The target is the putative anti-sigma factor antagonist BtrV from Bordetella bronchiseptica: MKLTMDKIDGMLIACLQGVVNSANAEQLEAELAAQVDKGERRVVLDLGRLDYISSAGLRVVLLVAKQLRQVQGELVLCELKPHVREVFEISGFLSIFPVANSREAAAAAFKTALPR

The starting antibody Fv, with heavy (HC) and light (LC) chains each numbered sequentially, is: VH: EVQLLESGGGLVQPGGSLRLSCAASGFTFSDFYMSWVRQAPGKGLEWVSSIYRSGKNTYYADSVKGRFTISRDNSKNTLYLQMNSLRAEDTAVYYCARFYTRNKQPPADSYVWGQGTTVTVSS VL: QAVLTQPASLSASPGASASLTCTLRSGIDVDVDFIYWYQQKPGSPPQYLLRYISDSEKQQGSGVPSRFSGSKDASANAGILLISGLQSEDEADYYCMIIDNLAWVFGGGTKLTVL

This is the structural model for those sequences.
């Protein structure tokens, strides 16, 4: 699994690539949590290069989203491939996260998801 | 009224085969992820298999993988379980269950079970 | 260690409350999983009661009385099904479930007796 970061317009764009499973879920958590600890508050998780995510990976995504909420931040997902979307749907997690079709749509979703 | 009606259970010898059916009515069948769950006499619930809305993606418990095949015919509103190489431990009541996955917030009646069909595997 | 652990039995009086626990094994955090609850009466299929992950993300099953509710005890890593105002018809087996890697994983069930 590969995670790359970029900052655009005050947002952290985290691009997740490959396979997330129980063997690497702790690494994913540590990398994302470190960004929140450094002060990132508006995080887009781009899943467009993600081939597979296990329940261990889904739990990490939710844990990071909760960490962001505690510091008045937000996590938005985008670019879900059909199979990855299916995993979120079946696991019940699609009801929890803001999901956008693109990074641009994710930026708009921040404005509708954060309380003023 | 939402209904799921299982059929095809019966008595079969070890190594034999059965095909279970679940006839669905009262809802849009193709909107639902469907599952088979079984319960051995006096035991708890055990998930067997699930199938995505299109029928293309299927999932199996390790205990049945390679022996059981789940399928669906959305034009007939019917879910199937082909059970091969049956063993005594497959003896159970088999339930058909639905799971709504199209909406971000599933409806309150998203998780409905059928009445079950009994499979007995013995010599 | 079983993925989900439920006490085998629980007894409570009519009108009282029952608190049914569903403990997740180490490595699965109750705060980051939906817990599904089902009721099963003898000779009948299971009936969906509710699912719970947080107070803001929960769902009551259709026709399920509001005296059934979900919660969690994070310190015990457990989901909780609370049944208040117990009635004789609440006597049943209760199963918890999570979805793990697209598999449905059930607890062993709790037999609730209303005395």

Every structure here is a computed model, and every binding outcome is a prediction drawn from those models, not a measurement.

The first mutant combines HC Y33L, HC R53K, LC V32L and LC L102G, and its predicted binding is essentially unchanged. Leucine at HC 33 still rests against target I90, lysine at HC 53 keeps the salt bridge to target E89, and leucine at LC 32 covers target R59, L62 and L63 as valine does. Glycine at LC 102, having no side chain, gives up target V87 and only grazes I90. New packing elsewhere, including HC Y59 against target I90, may offset that loss. The starting design is kept.

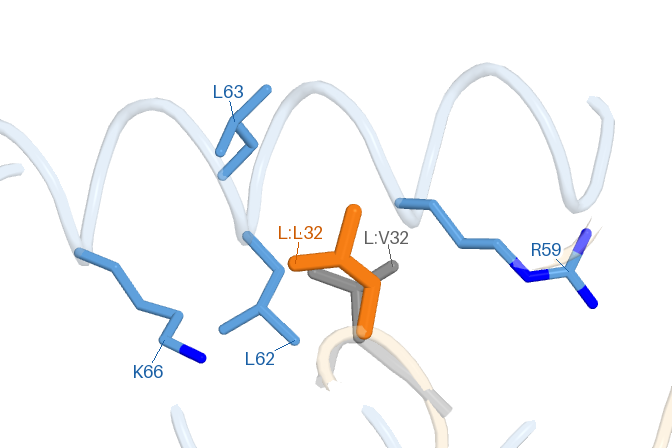
LC V32L is shown with the old side chain in gray, the new one in orange and target R59, L62, L63 and K66 in blue. Throughout, dashed lines are the polar contacts of just the one model drawn; a bond that most other predictions lack is treated as absent in the text.

With HC R102G, LC V32L and LC D100L, predicted affinity increases. HC R102 has no steady partner, and the glycine replacing it brushes target S95. LC L32 offers a larger nonpolar side chain to target R59, L62 and L63. The salt bridges from LC D100 and LC D33 to target R59 both disappear, while HC Y59 and HC T101 settle against target I90 and HC N103 against target L94. Packing may matter more here than those charge pairs, though no single replacement can be credited. All three are carried forward.

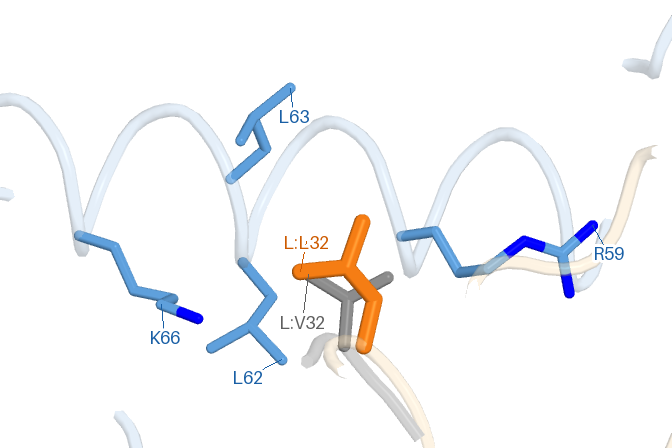
LC V32L is drawn beside target R59, L62, L63 and K66.

A mutant carrying HC T101N, LC I28Q, LC D31W and LC F34W ranks far worse than the best design so far. Asparagine at HC 101 loses threonine's packing against target E89 and I90, and glutamine at LC 28 leaves target R59. Tryptophan at LC 31 finds no steady partner. The one at LC 34 keeps target G92, F93 and I96 and adds a hydrogen bond to the G92 backbone, apparently too little to make up for the lost packing. None is kept.

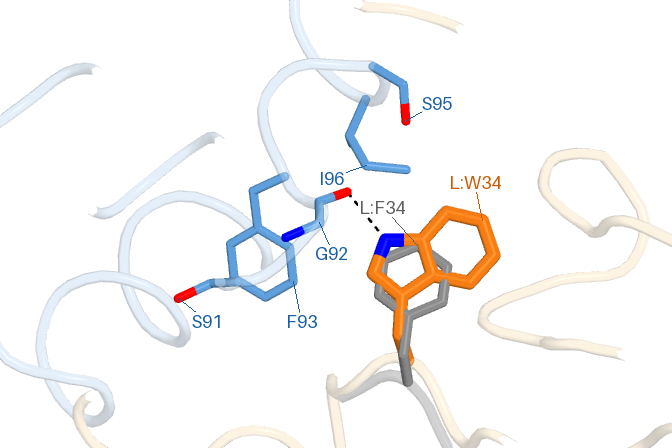
LC F34W appears with target S91, G92, F93, S95 and I96.

HC F99Q with HC Y111F leaves the ranking about the same. Where HC F99 only skims target I90, glutamine forms a hydrogen bond to its backbone. HC 111 has no steady target contact in either form. Hydrogen bonds to target E86 and E89 shift from HC N57 and HC Y52 to HC Y33, which looks like an even trade, and the pair is set aside.

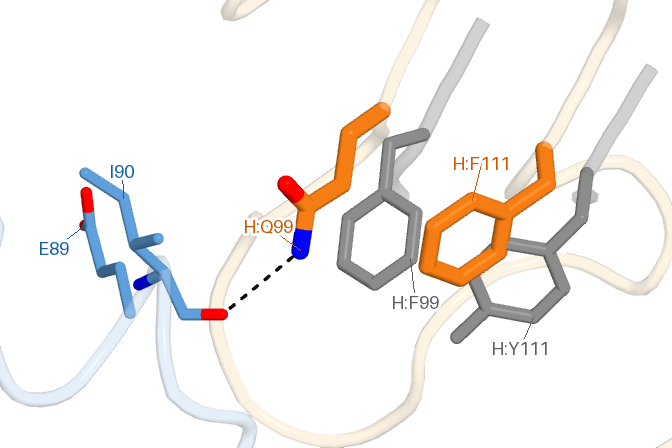
HC F99Q and HC Y111F are shown with target E89 and I90.

Next come HC T101V, HC K104R, HC Q105K and LC N101D, and predicted binding is slightly improved. Valine has a methyl in place of threonine's hydroxyl and still lies against target E89 and I90, plausibly a better match for the isoleucine. HC R104 and HC K105 make only glancing contact with target S95. Aspartate at LC 101 preserves asparagine's hydrogen bonds with target S55. The contacts change too little to locate the gain, and all four replacements join the best design so far.

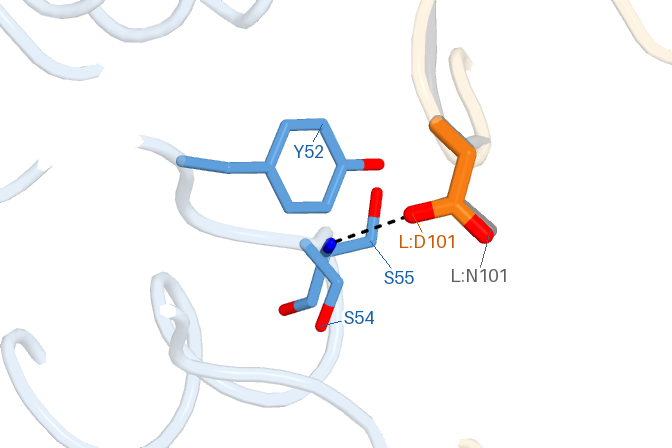
LC N101D is drawn with target Y52, S54 and S55.

Pairing HC F99Q with HC N103G makes no appreciable difference to predicted affinity. The glutamine bonds to the backbone of target I90 and also packs against that residue, whereas glycine loosens the hold of HC 103 on target L94. HC R53 also loses its salt bridge to target E89. Gains and losses may cancel, and neither replacement is retained.

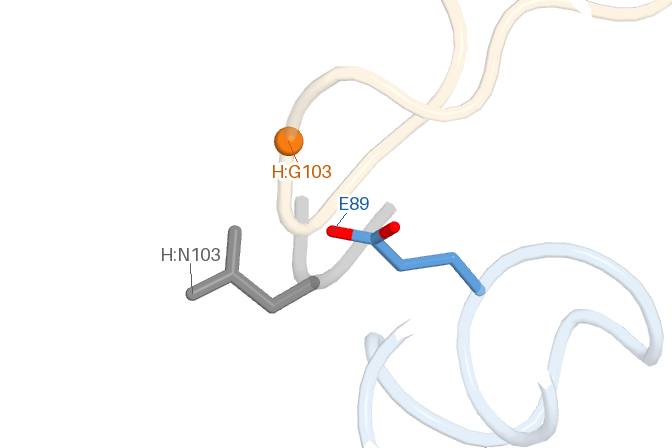
HC N103G is shown near target E89, with the old binder laid onto the new pose.

When HC N103D, LC L32I, LC D33V and LC L100Q are made together, predicted affinity decreases sharply. HC D103 stays against target L94 and adds a salt bridge to target R85. LC I32 meets the same residues as leucine, LC V33 loses aspartate's faint contact with target R59 and F93, and LC 100 remains peripheral. These contacts do not explain so large a drop, although isoleucine's branching near the backbone could fit the site less well. The set is discarded.

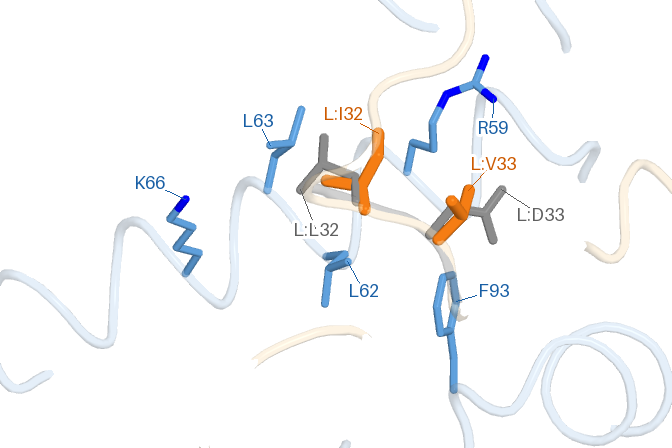
LC L32I and LC D33V appear with target R59, L62, L63, K66 and F93.

The mutant with HC N57S and LC I53L ranks slightly better. The smaller serine keeps the hydrogen bond to target E86 without asparagine's packing. At LC 53, isoleucine only brushes target L62 and F93, while leucine sits against L62, a residue also covered by LC L32. Fuller coverage of this hydrophobic spot is a plausible reason, though the replacements are not tested separately. Both are carried forward.

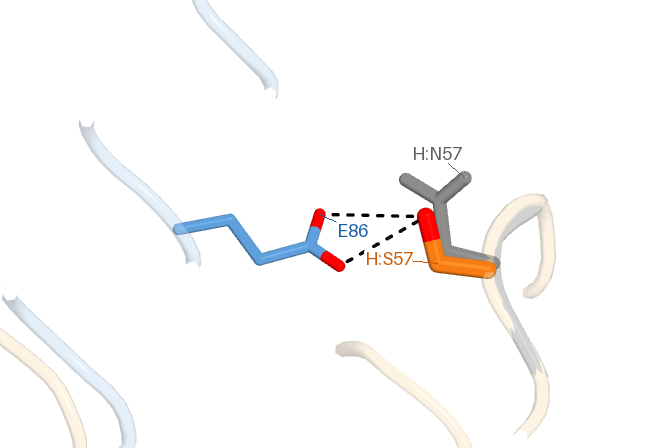
HC N57S is drawn beside target E86.

After HC R53K and LC E57D, predicted binding is about the same. Both preserve charge and shorten the side chain. LC D57 still lies against target I96, but HC K53 keeps only a light touch on target E89, suggesting that arginine's salt bridge is dispensable here. The best design so far stands.

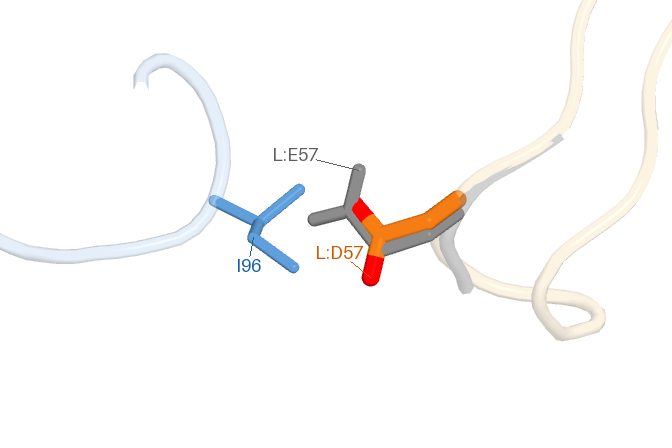
LC E57D is shown next to target I96.

Combining HC Y33L, HC F99Q, HC N103G and LC E57Y also leaves the ranking level. HC L33 maintains contact with target I90, and HC Q99 again bonds to that residue's backbone. LC Y57 keeps target I96 and extends to P115 and R116 at the target's C-terminus. Against this, HC G103 scarcely reaches target L94, and the salt bridge from HC R53 to target E89 is lost. The wider footprint brings no net benefit, so nothing is adopted.

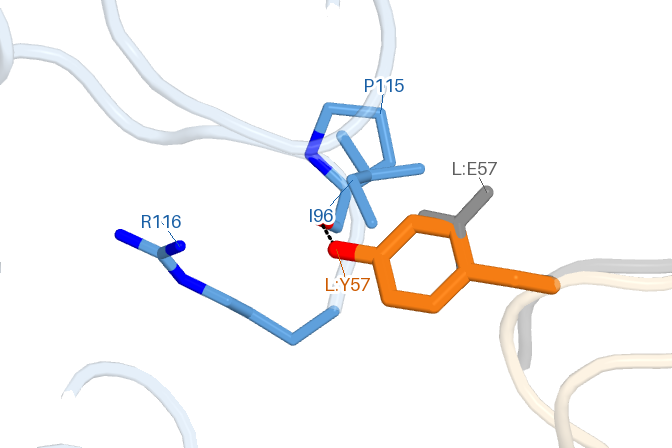
LC E57Y appears with target I96, P115 and R116.

With HC S57L, HC N103D and LC G27T, predicted affinity holds steady. Leucine cannot supply serine's hydrogen bond to target E86, and HC Y59 loses its hold on target E86 and I90. HC D103 again pairs with target R85 while staying on L94, and LC 27 only grazes target R59 either way. None is kept, but the tolerance of HC N103D here hints that the earlier sharp drop involves its LC companions.

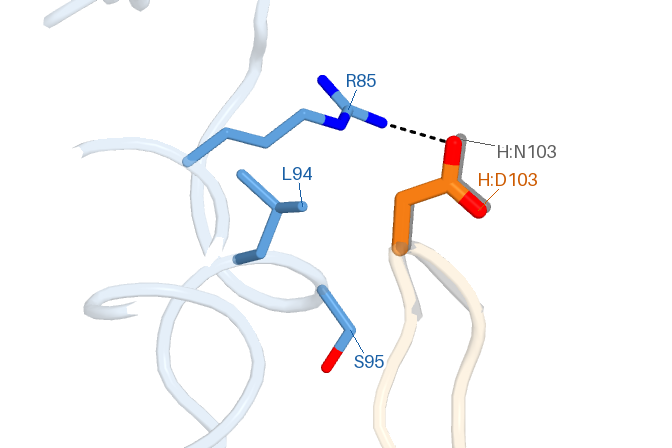
HC N103D is drawn with target R85, L94 and S95.

For HC Y33L, HC R53K, HC P106I and LC L102G together, predicted binding is reduced. HC L33 and HC K53 preserve their contacts with target I90 and E89 respectively, and HC I106 reaches target S95, which proline does not. However, LC G102 gives up leucine's packing against target V87 and I90, and HC V101 and LC I99 also slip off I90. Thinner coverage there, or a loop loosened by losing proline, could be responsible. The mutant is dropped.

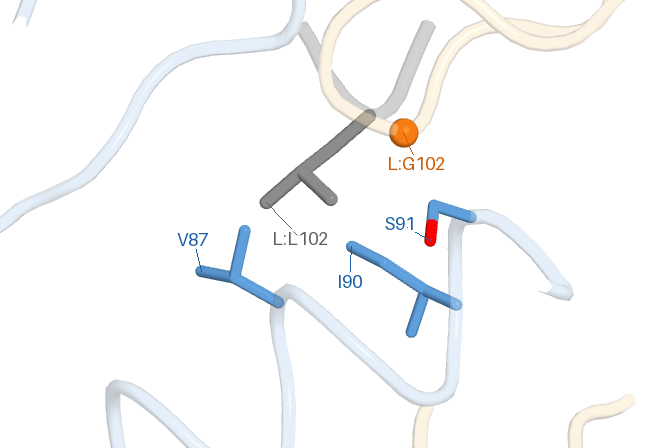
LC L102G is shown with target V87, I90 and S91.

Taking only HC Y33L and LC L102G gives a mutant that ranks about level with the best design so far. Both new residues merely brush target I90, and HC V101 and LC I99 again lose their packing against it. The contacts do not explain why this is tolerated. The comparison does suggest that the previous decline involves HC P106I or HC R53K, more likely the former, since lysine at HC 53 appears in neutral mutants. This pair is not kept either.

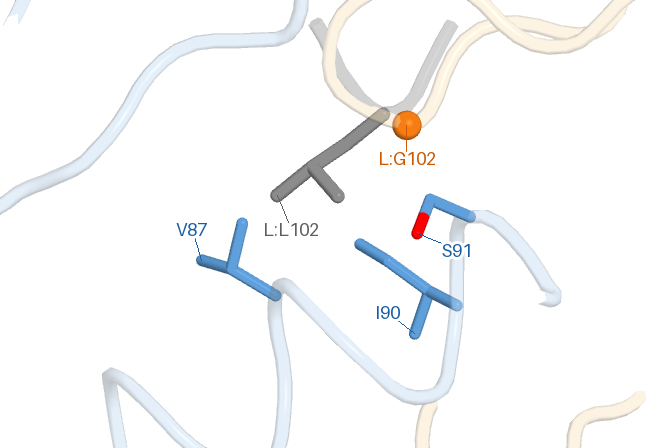
LC L102G in this mutant is drawn beside target V87, I90 and S91.

HC N103A with LC L32F ranks worse. Alanine still meets target L94, phenylalanine still meets target R59, L62 and L63, and LC D33 even regains its salt bridge to R59, so no lost contact accounts for the result. Because other mutants tolerate glycine or aspartate at HC 103, the likelier cause is a rigid aromatic ring fitting poorly at LC 32. Both replacements are rejected.

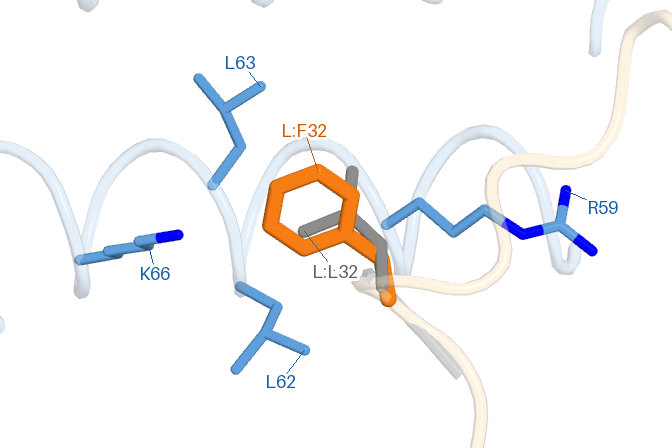
LC L32F appears with target R59, L62, L63 and K66.

In the mutant with HC S57R, HC V101T, HC N103V and LC L32F, predicted binding is greatly reduced. HC R57 trades serine's hydrogen bond for a salt bridge to target E86 and lies against target H83. HC T101 and HC V103 keep the existing contacts. LC F32 now extends to target K66, while LC L53 loses target L62. The ring may be disturbing the fit of its neighbor, although the HC replacements could share the blame. None is carried forward.

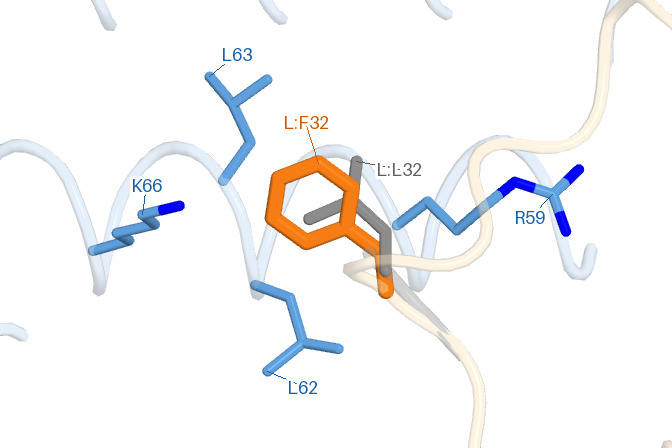
LC L32F in this mutant is shown beside target R59, L62, L63 and K66.

The best design overall is the one reached with HC N57S and LC I53L, which also carries HC T101V, R102G, K104R and Q105K and LC V32L, D100L and N101D. It ranks far better than the start, and its interface is predicted with confidence.

Its sequence is: VH: EVQLLESGGGLVQPGGSLRLSCAASGFTFSDFYMSWVRQAPGKGLEWVSSIYRSGKSTYYADSVKGRFTISRDNSKNTLYLQMNSLRAEDTAVYYCARFYVGNRKPPADSYVWGQGTTVTVSS VL: QAVLTQPASLSASPGASASLTCTLRSGIDVDLDFIYWYQQKPGSPPQYLLRYLSDSEKQQGSGVPSRFSGSKDASANAGILLISGLQSEDEADYYCMIILDLAWVFGGGTKLTVL

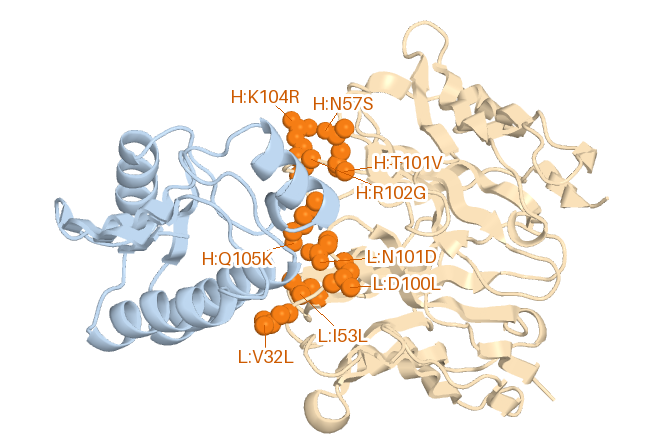
The whole final complex shows the target in pale blue and the binder in pale orange, with side chains that differ from the start as orange spheres.

Against BtrV, the predictions favor nonpolar coverage of two largely helical patches. At target R59, L62 and L63, they favor aliphatic side chains: isoleucine at LC 28 and leucines at LC 32 and LC 53. Around target V87 and I90, aromatic HC Y33 and Y59 combine with aliphatic HC V101, LC I99 and LC L102, a group that tolerates some trimming. Nearby, LC F34 covers target G92 and F93, HC N103 meets target L94, and LC E57 meets target I96.

The favored polar contacts are hydrogen bonds from the hydroxyl-bearing HC Y52, S57 and Y59 to target E86 or E89, and from LC D101 to target S55. HC R53 pairs with target E89, but extra salt bridges and reach toward the target's C-terminus bring no evident predicted gain. The predictions argue against phenylalanine or isoleucine at LC 32, polar amides at LC 28 and HC 101, and replacing HC P106 with isoleucine, though each of these cautions is inferred from mutants with more than one replacement.